The target is the mannitol repressor from Pseudomonadota.

Target sequence: MNFDDLSSEELDQHVMERLVFAEEELSPILKGHLFIEKVLETLISRNLVEPKAFFRSTRSYDLKVDLAFAMGLLNNKYYSAFKAINKVRNNYAHKHDYKVTLEELNAFKFDWVEVQNKAFAVACEKSIGEGASIATMFLCWKAIHLLDKQED

Starting binder sequence: RIDEMLDRMEEKFAKFELLSSEVDSDNERAARIKRSMKKYIAMILGNILFYASTGRNDKKALERLDKKLDKIEKRMDKRIDEIEEVLKEEEKRR

Folding the sequences together gives this model.
């Protein structure tokens, strides 16, 4: 289906159902982790001659982030942040009482402007969950810049 | 450029989050505005991912994406205005 044939409301529903919000019950960190994984798959695929051969088997997030870094598709800041969210996601998936820490969320950030730093600080004052949500969203926003830039 | 649009919208989202944090937690109008903003963020992320993943990176596809993002940004602007109105109304009552 072509996005150009959809009204704004139909596009919203289509996008939410297929690309970003397939799992409405998932936490913001789990949703962001899934989004970043799709970004990594897109980046890798665009830079392989035969991406089907690589993706014939299920590939872990760790493998994809390491491969993207090794291929020069991520700089050190992106690599570090993408590893950090994976660590947090794994903790959520495997620990019943896990609560993310401020230190862990700070590992998501790089190159934030003043208003982003302020928004994160205020969110964390309300709860670490609010801080997690906004830090994850800012990281997803960093990730989509990779999709727009191909010269790096 | 899409990069410049994304940077601008990211700053608007951060501004919105900062403003919305000052609104009372039980304000139902503010809650609806926050849900709309989350939807617009999801739309931006999804549209960029869809564009990048479909392999249709031609000039026309980029122009269509740019127009869609411009519409979404205008909706974000409206939600920022609305949350500012809510904040002003709450400040008057204090």
């Amino acid at each position: 289906m072509n996005f150009d044939d959809l009204s704004s409301e139909e596009l919203d529903q289509h996008v939410m159902e297929r690309l970003v919000f397939a799992e409405e019950e998932l936490s913001p960190i789990l949703k962001g982790h899934l989004f970043i994984e799709k970004v990594l798959e897109t980046l890798i695929s665009r830079n392989l001659v035969e991406p089907k051969a690589f993706f014939r088997s299920t590939r872990s997030y760790d493998l994809k982030v390491d491969l993207a870094f090794a291929m020069g598709l991520l700089n050190n800041k992106y690599y570090s942040a993408f590893k950090a969210i994976n660590k947090v996601r794994n903790n959520y998936a495997h620990k019943h009482d896990y609560k993310v820490t401020l230190e862990e969320l700070n590992a998501f950030k790089f190159d934030w402007v003043e208003v982003q730093n302020k928004a994160f600080a205020v969110a964390c004052e309300k709860s670490i969950g609010e801080g997690a949500s906004i830090a994850t969203m800012f990281l997803c926003w960093k990730a989509i810049h990779l999709l727009d830039k191909q010269e790096d | 450029r899409i990069d410049e649009m994304l940077d601008r919208m990211e700053e608007k989202f951060a501004k919105f989050e900062l403003l919305s944090s000052e609104v009372d937690s039980d304000n139902e109008r503010a809650a609806r505005i926050k849900r709309s903003m989350k939807k617009y963020i999801a739309m931006i992320l999804g549209n960029i991912l869809f564009y990048a993943s479909t392999g249709r990176n031609d000039k026309k596809a980029l122009e269509r994406l740019d127009k869609k993002l411009d519409k979404i940004e205008k909706r974000m602007d409206k939600r920022i205005d609305e949350i500012e109105e809510v904040l002003k109304e709450e400040e008057k009552r204090r």

All structures and binding outcomes described here are computed predictions, not measurements.

Trial 1 applies p.Asp3Leu/p.Lys15Ile/p.Ala52Leu to the starting binder, the initial baseline. Binder Asp3, in helix 1, hydrogen-bonds to target His145 but lies near the like charge of target Asp148; Lys15 grazes target Val115, and Ala52 meets target Leu147. The combination is predicted to destabilize the complex and is dropped. Leu3 removes the repulsion but gives up its hydrogen bonds, a possible cost, although Leu52 gains a backbone hydrogen bond with target Arg46.

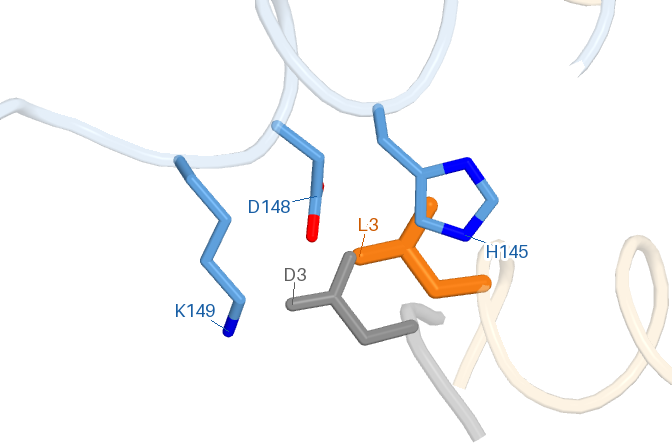
Binder p.Asp3Leu beside target His145 and Asp148, with the old side chain gray, the new one orange and target residues blue. Throughout, dashed lines are the polar contacts of just the one model drawn; the description keeps to bonds found in a majority of the models.

Trial 2 makes p.Leu45Phe in helix 2, where the leucine rests against target Phe35, Cys140, Trp141 and Ile144. This substitution is predicted to stabilize the complex and enters the baseline. Phenylalanine keeps those neighbors and also reaches target Met137, suggesting that a larger aromatic side chain fills this hydrophobic pocket more completely.

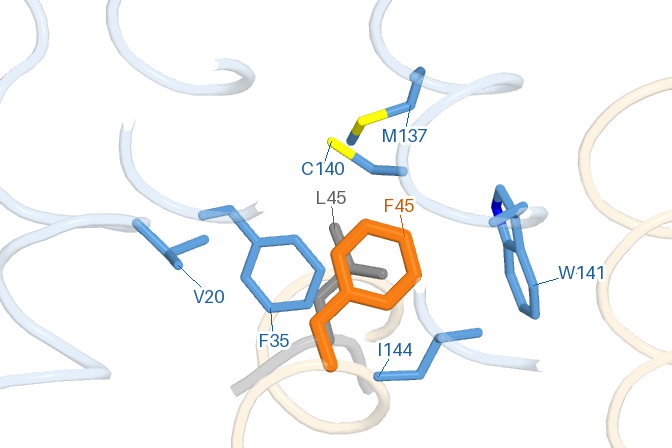
Binder p.Leu45Phe among target Phe35, Met137, Cys140, Trp141 and Ile144.

Trial 3 tests p.Asp3Asn/p.Met43Glu/p.Ile48Val. Binder Asp3 lies against target Asp148, Met43 has no persistent partner, and Ile48 touches target Ile144 and Leu147. Predicted stability is essentially unchanged, so the baseline stands. Asn3 sheds the negative charge and hydrogen-bonds to target His145, while the shorter Val48 loses target Ile144. These effects may cancel, or each may be small.

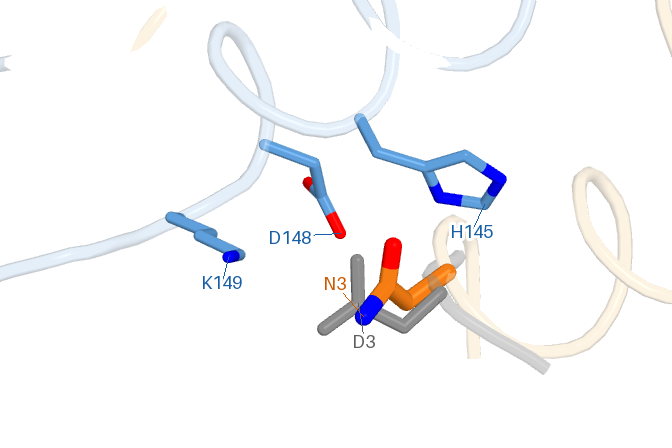
Binder p.Asp3Asn near target His145, Asp148 and Lys149.

Trial 4 introduces p.Phe45Lys, replacing the ring that sits among target Phe35, Met137, Cys140, Trp141 and Ile144. It is predicted to destabilize the complex strongly, and phenylalanine stays. Lysine retains only Phe35 and Ile144 of these target partners. Lost packing and the cost of putting a charge in nonpolar surroundings probably both contribute.

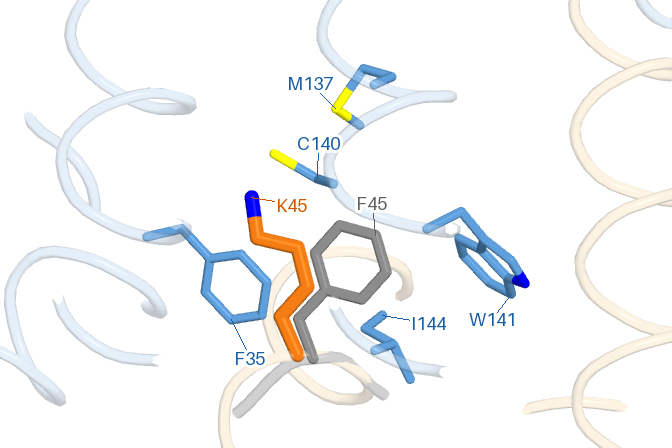
Binder p.Phe45Lys among target Phe35, Trp141 and Ile144.

Trial 5 alters helix 1 with p.Glu10Lys/p.Ala14Lys/p.Ser21Thr. Binder Glu10 hydrogen-bonds to target Gln116 and His145, Ala14 nestles against target Val115, Gln116 and Phe138, and Ser21 shares a backbone hydrogen bond with target Lys126. Strong destabilization is predicted, and the variant is discarded. It cannot be placed reliably on the target, so its contacts are unknown. The lysines may disrupt polar pairing and crowd a close-fitting surface.

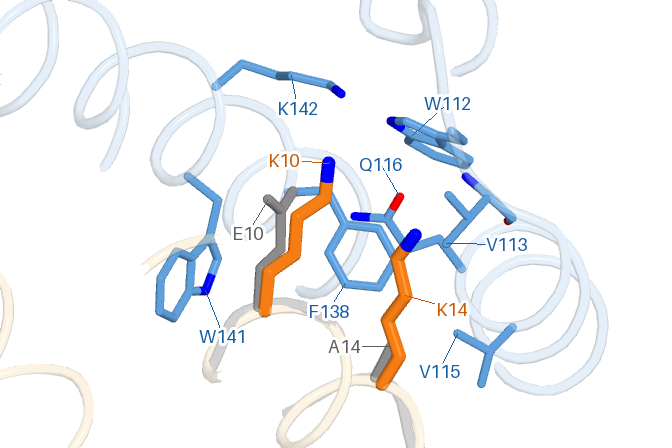
Binder p.Glu10Lys/p.Ala14Lys superimposed on the baseline pose, near target Val115, Gln116, Phe138 and Trp141.

Trial 6 combines p.Met9Val/p.Ile48Phe/p.Thr54Tyr. Binder Met9 touches target Trp141, Ile48 spans target Ile144 and Leu147, and Thr54 makes no lasting contact. The set is predicted to destabilize the complex and is not kept. Val9 still meets the tryptophan, but Phe48 loses target Leu147. A rigid ring may fit here less well than a branched aliphatic chain, though its effect is not isolated.

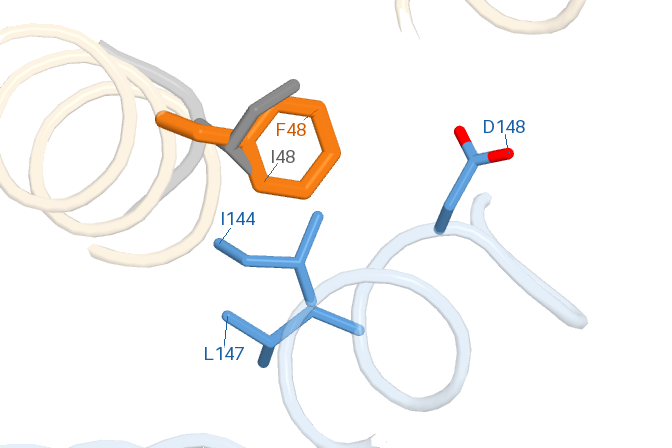
Binder p.Ile48Phe beside target Ile144, Leu147 and Asp148.

Trial 7 makes p.Glu17Ile/p.Leu18Ile/p.Ala31Lys. Binder Glu17 lies on target Ile134, Leu18 contacts target Lys118, Ala119 and Val122, and Ala31 has no regular partner. Together they are predicted to stabilize the complex, and all three join the baseline. Ile17 adds target Ala119, Ile18 loses target Val122, and Lys31 remains unengaged. Exchanging a carboxylate for hydrocarbon on a nonpolar patch is a plausible reason, but the gain belongs to the group.

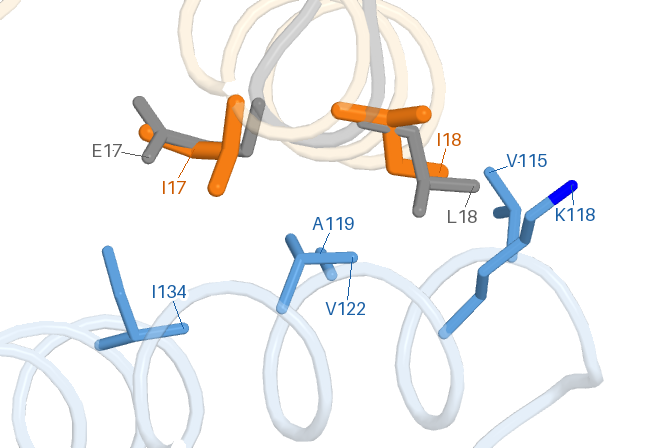
Binder p.Glu17Ile/p.Leu18Ile facing target Lys118, Ala119, Val122 and Ile134.

Trial 8 tests p.Ile48Val alone, shortening the side chain that meets target Ile144 and Leu147. The complex is predicted to be about as stable as before, and isoleucine is retained. Valine reaches both target residues in this model, so the extra carbon of isoleucine appears dispensable.

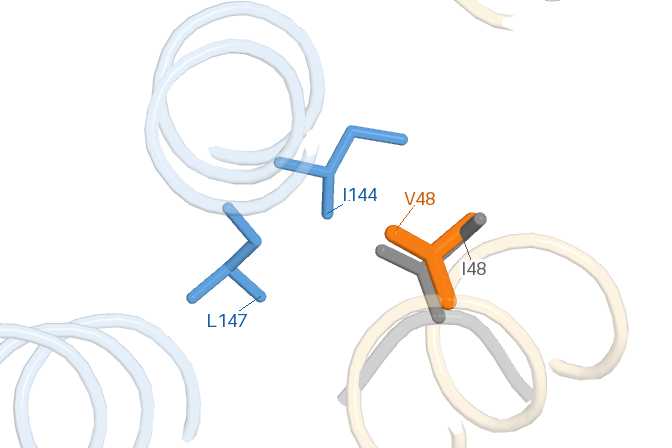
Binder p.Ile48Val beside target Ile144 and Leu147.

Trial 9 introduces p.Phe13Met/p.Arg35Pro/p.Ala61Pro. Binder Phe13 contacts target Ile134, Met137, Phe138 and Trp141, whereas binder Arg35 and Ala61, in helices 2 and 3, have no steady target partners. The variant is predicted to destabilize the complex and is set aside. Met13 keeps only target Met137. The prolines make no lasting contact, but they lack the amide hydrogen used in helical bonding and may weaken the binder's fold.

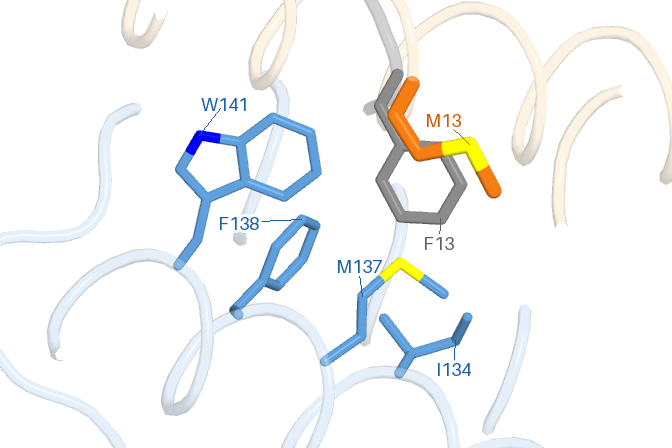
Binder p.Phe13Met among target Ile134, Met137, Phe138 and Trp141.

Trial 10, p.Ser21Ala, removes the hydroxyl from a helix 1 residue that now rests on target Val122. Little change in stability is predicted, and serine stays. Ala21 instead shares a backbone hydrogen bond with target Lys126, and the hydroxyl seems to contribute little.

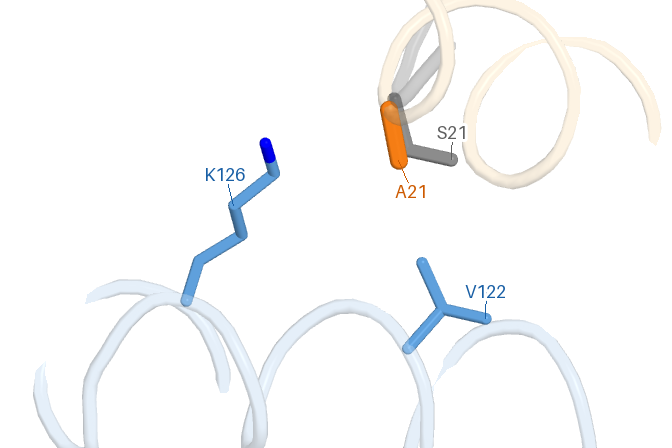
Binder p.Ser21Ala near target Val122 and Lys126.

Trial 11 makes p.Ile44Leu at a helix 2 position touching target Trp141. The prediction is neutral, leaving the baseline in place. Leucine meets the same tryptophan, which suggests that this surface accepts either branching pattern in a hydrophobic side chain of this size.

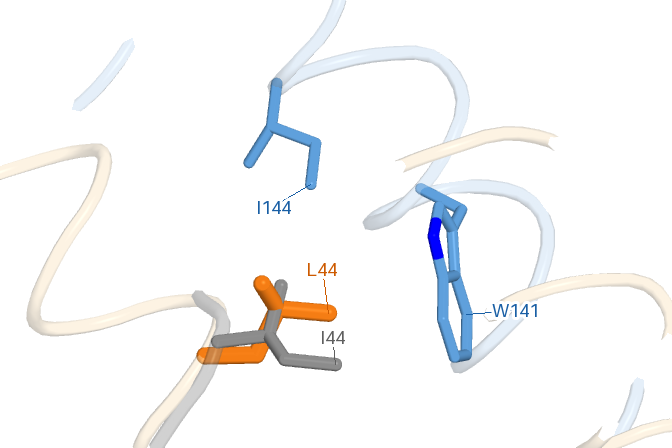
Binder p.Ile44Leu beside target Trp141 and Ile144.

Trial 12 tests p.Arg64Lys in helix 3, where arginine has no consistent contact with the target. Predicted stability holds level, and the substitution is not adopted. Lysine is equally unengaged and preserves the positive charge, so the target probably encounters much the same surface.

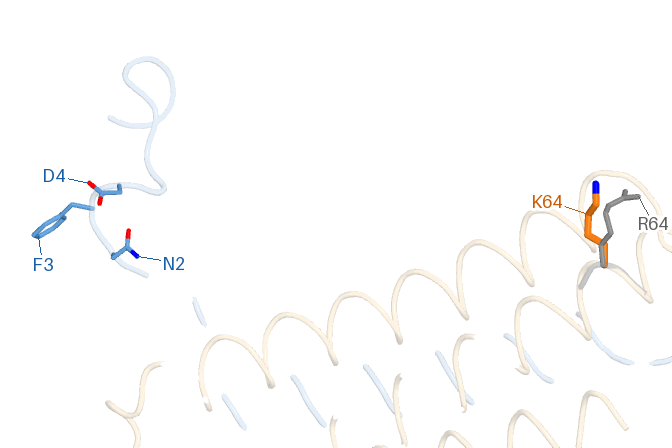
Binder p.Arg64Lys with target Asn2, Phe3 and Asp4.

Trial 13 combines p.Leu6Ile/p.Ala14Glu/p.Phe50Lys. Binder Leu6 contacts target Trp141, Ile144 and His145; Ala14 faces target Val115, Gln116 and Phe138; and Phe50 covers target Leu11. The set is predicted to destabilize the complex greatly and is rejected. Ile6 loses a backbone hydrogen bond with target Trp141, and Lys50 only brushes target Leu11. Glu14 gains a hydrogen bond to target Gln116, yet, as in trial 5, a long charged residue may be costly here. Neither trial isolates that position.

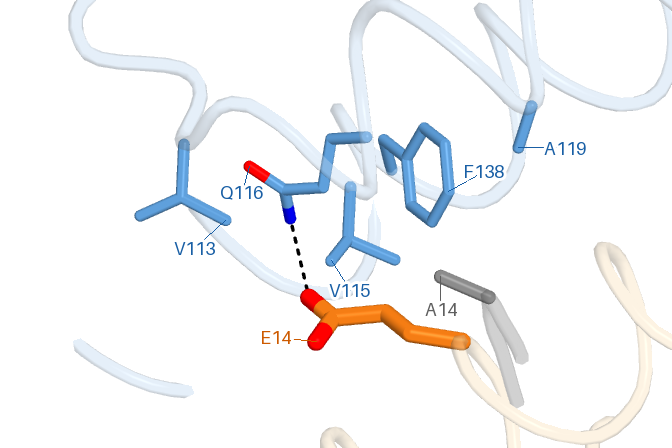
Binder p.Ala14Glu facing target Val115, Gln116 and Phe138.

Trial 14 makes p.Asp3Glu/p.Phe45Gln/p.Asn57Met. Binder Asp3 adjoins target His145 and Asp148, Phe45 contacts target Phe35, Cys140, Trp141 and Ile144, and binder loop residue Asn57 has no regular partner. Destabilization is predicted, so the baseline remains. Glu3 keeps only the charge repulsion, Gln45 loses target Cys140, and binder Phe13 parts from target Phe138 and Trp141. A polar amide probably suits the pocket poorly, consistent with the lysine result.

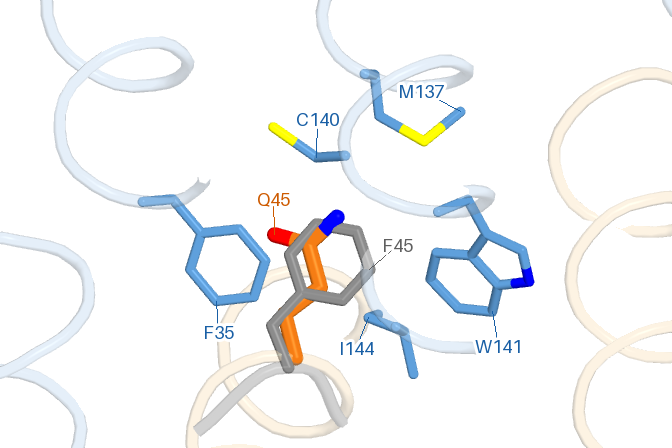
Binder p.Phe45Gln among target Phe35, Cys140, Trp141 and Ile144.

Trial 15 introduces p.Ser53Leu/p.Arg56Tyr/p.Arg64Tyr. Binder Ser53 hydrogen-bonds to target Thr42, loop residue Arg56 touches target Gln150 and the similarly charged target Arg46, and binder Arg64 is unengaged. The substitutions are predicted neither to stabilize nor to destabilize the complex appreciably, and none is kept. Leu53 rests on target Thr42, while Tyr56 meets target Arg46 and Glu151. Relief of repulsion may offset the lost hydrogen bond.

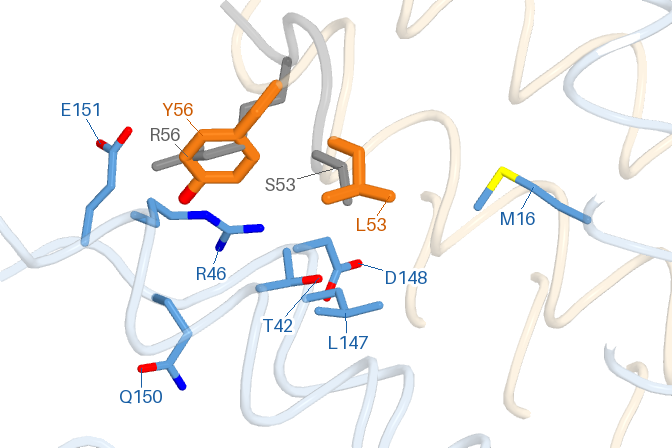
Binder p.Ser53Leu/p.Arg56Tyr near target Thr42, Arg46, Gln150 and Glu151.

Trial 16 tests p.Glu10Asn/p.Leu49Asn/p.Ser53Ala. Binder Glu10 and Ser53 hydrogen-bond to target Gln116 and Thr42, respectively, while Leu49 lies among target Phe35, Lys38, Val39 and Leu147. A large loss of stability is predicted, and the variant is dropped. Both hydrogen bonds disappear, and Asn49 exchanges the leucine's partners for target Phe3 alone. The loss of hydrophobic packing probably matters, although it cannot be separated from the polar losses.

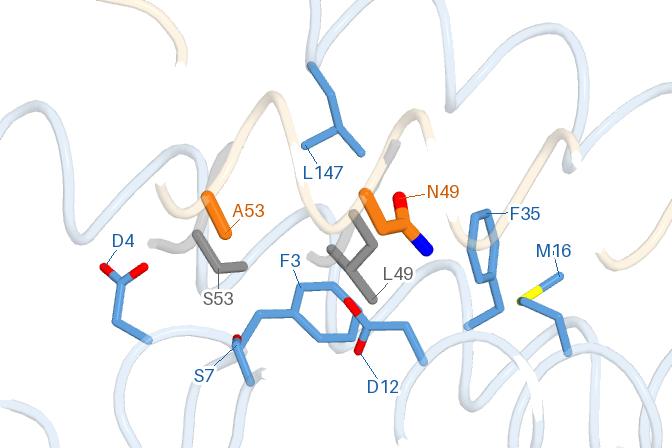
Binder p.Leu49Asn/p.Ser53Ala with target Phe3, Asp4, Phe35 and Leu147.

Trial 17 combines p.Arg1Gly/p.Lys38Phe/p.Ile41Val. Binder Arg1 and Lys38 make no persistent contacts, while Ile41 touches target Met137 and Trp141. The combination is predicted to stabilize the complex and becomes the baseline. Phe38 reaches target Phe21 and Met137, Val41 keeps its partners, and Gly1 remains unengaged. Nearby, binder Lys39 and Ala42 now meet target Val20 and Leu19, respectively. A broader hydrophobic face on helix 2 is a likely explanation, though no substitution here is tested alone.

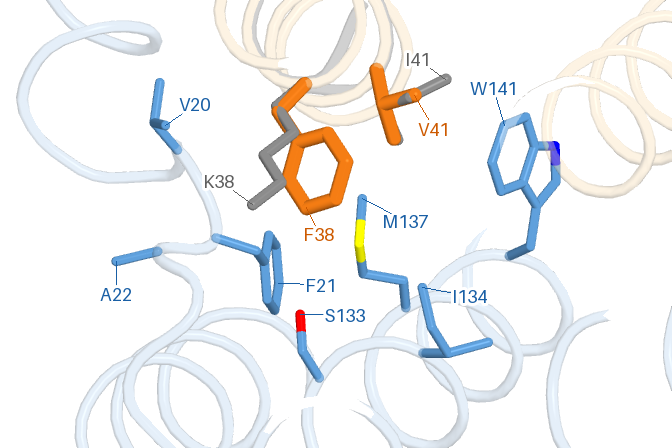
Binder p.Lys38Phe/p.Ile41Val near target Val20, Phe21, Met137 and Trp141.

Trial 18 makes p.Asp7Met/p.Phe13Met/p.Asn47Gln. Binder Asp7 and Asn47 hydrogen-bond to target His145 and Asp12, respectively, and Phe13 contacts target Ile134, Met137, Phe138 and Trp141. Predicted stability scarcely moves, and the baseline is retained. Both hydrogen bonds are lost and Met13 keeps only target Met137 and Trp141, while binder Phe38 and Phe45 adjust their packing. The contacts do not readily explain this tolerance, but it suggests that the prolines contributed to the outcome of trial 9.

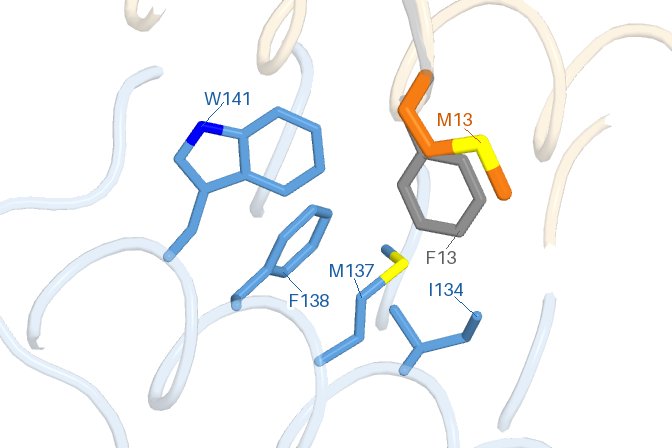
Binder p.Phe13Met beside target Ile134, Met137, Phe138 and Trp141.

The best design is the baseline from trial 17. It carries p.Arg1Gly/p.Glu17Ile/p.Leu18Ile/p.Ala31Lys/p.Lys38Phe/p.Ile41Val/p.Leu45Phe, which together are predicted to stabilize the complex greatly relative to the start.

Final binder sequence: GIDEMLDRMEEKFAKFIILSSEVDSDNERAKRIKRSMFKYVAMIFGNILFYASTGRNDKKALERLDKKLDKIEKRMDKRIDEIEEVLKEEEKRR

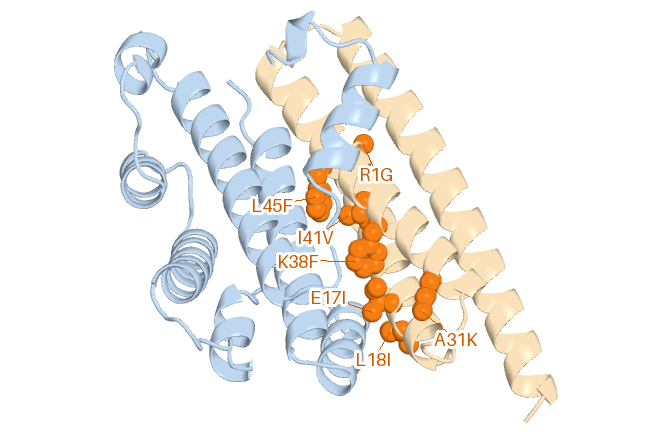
The final complex, with the target pale blue, the binder pale orange and side chains that differ from the start shown as orange spheres.

Against this target, the predictions favor a broad hydrophobic face on binder helices 1 and 2, laid over target Phe35, Met137, Phe138, Trp141, Ile144 and Leu147. The clearest preference is at binder position 45, where phenylalanine surpasses leucine and lysine is strongly disfavored. Grouped substitutions support extending this face with binder Ile17 and Phe38, keeping position 14 small, and keeping positions 49 and 50 hydrophobic. Binder position 44 accepts isoleucine or leucine, position 48 isoleucine or valine, and position 13 phenylalanine or, in one setting, methionine.

Around this core, the favored design retains hydrogen bonds from binder Glu10 to target Gln116 and from binder Ser53 to target Thr42, although the latter appears replaceable. Variants that remove like-charge pairs at binder positions 3 and 56 bring no predicted gain. The predictions argue chiefly against charge at position 45 and, less certainly because the substitutions come in groups, against polar side chains at 45, 49 and 50, long charged ones at 14, an aromatic ring at 48, and proline within the helices.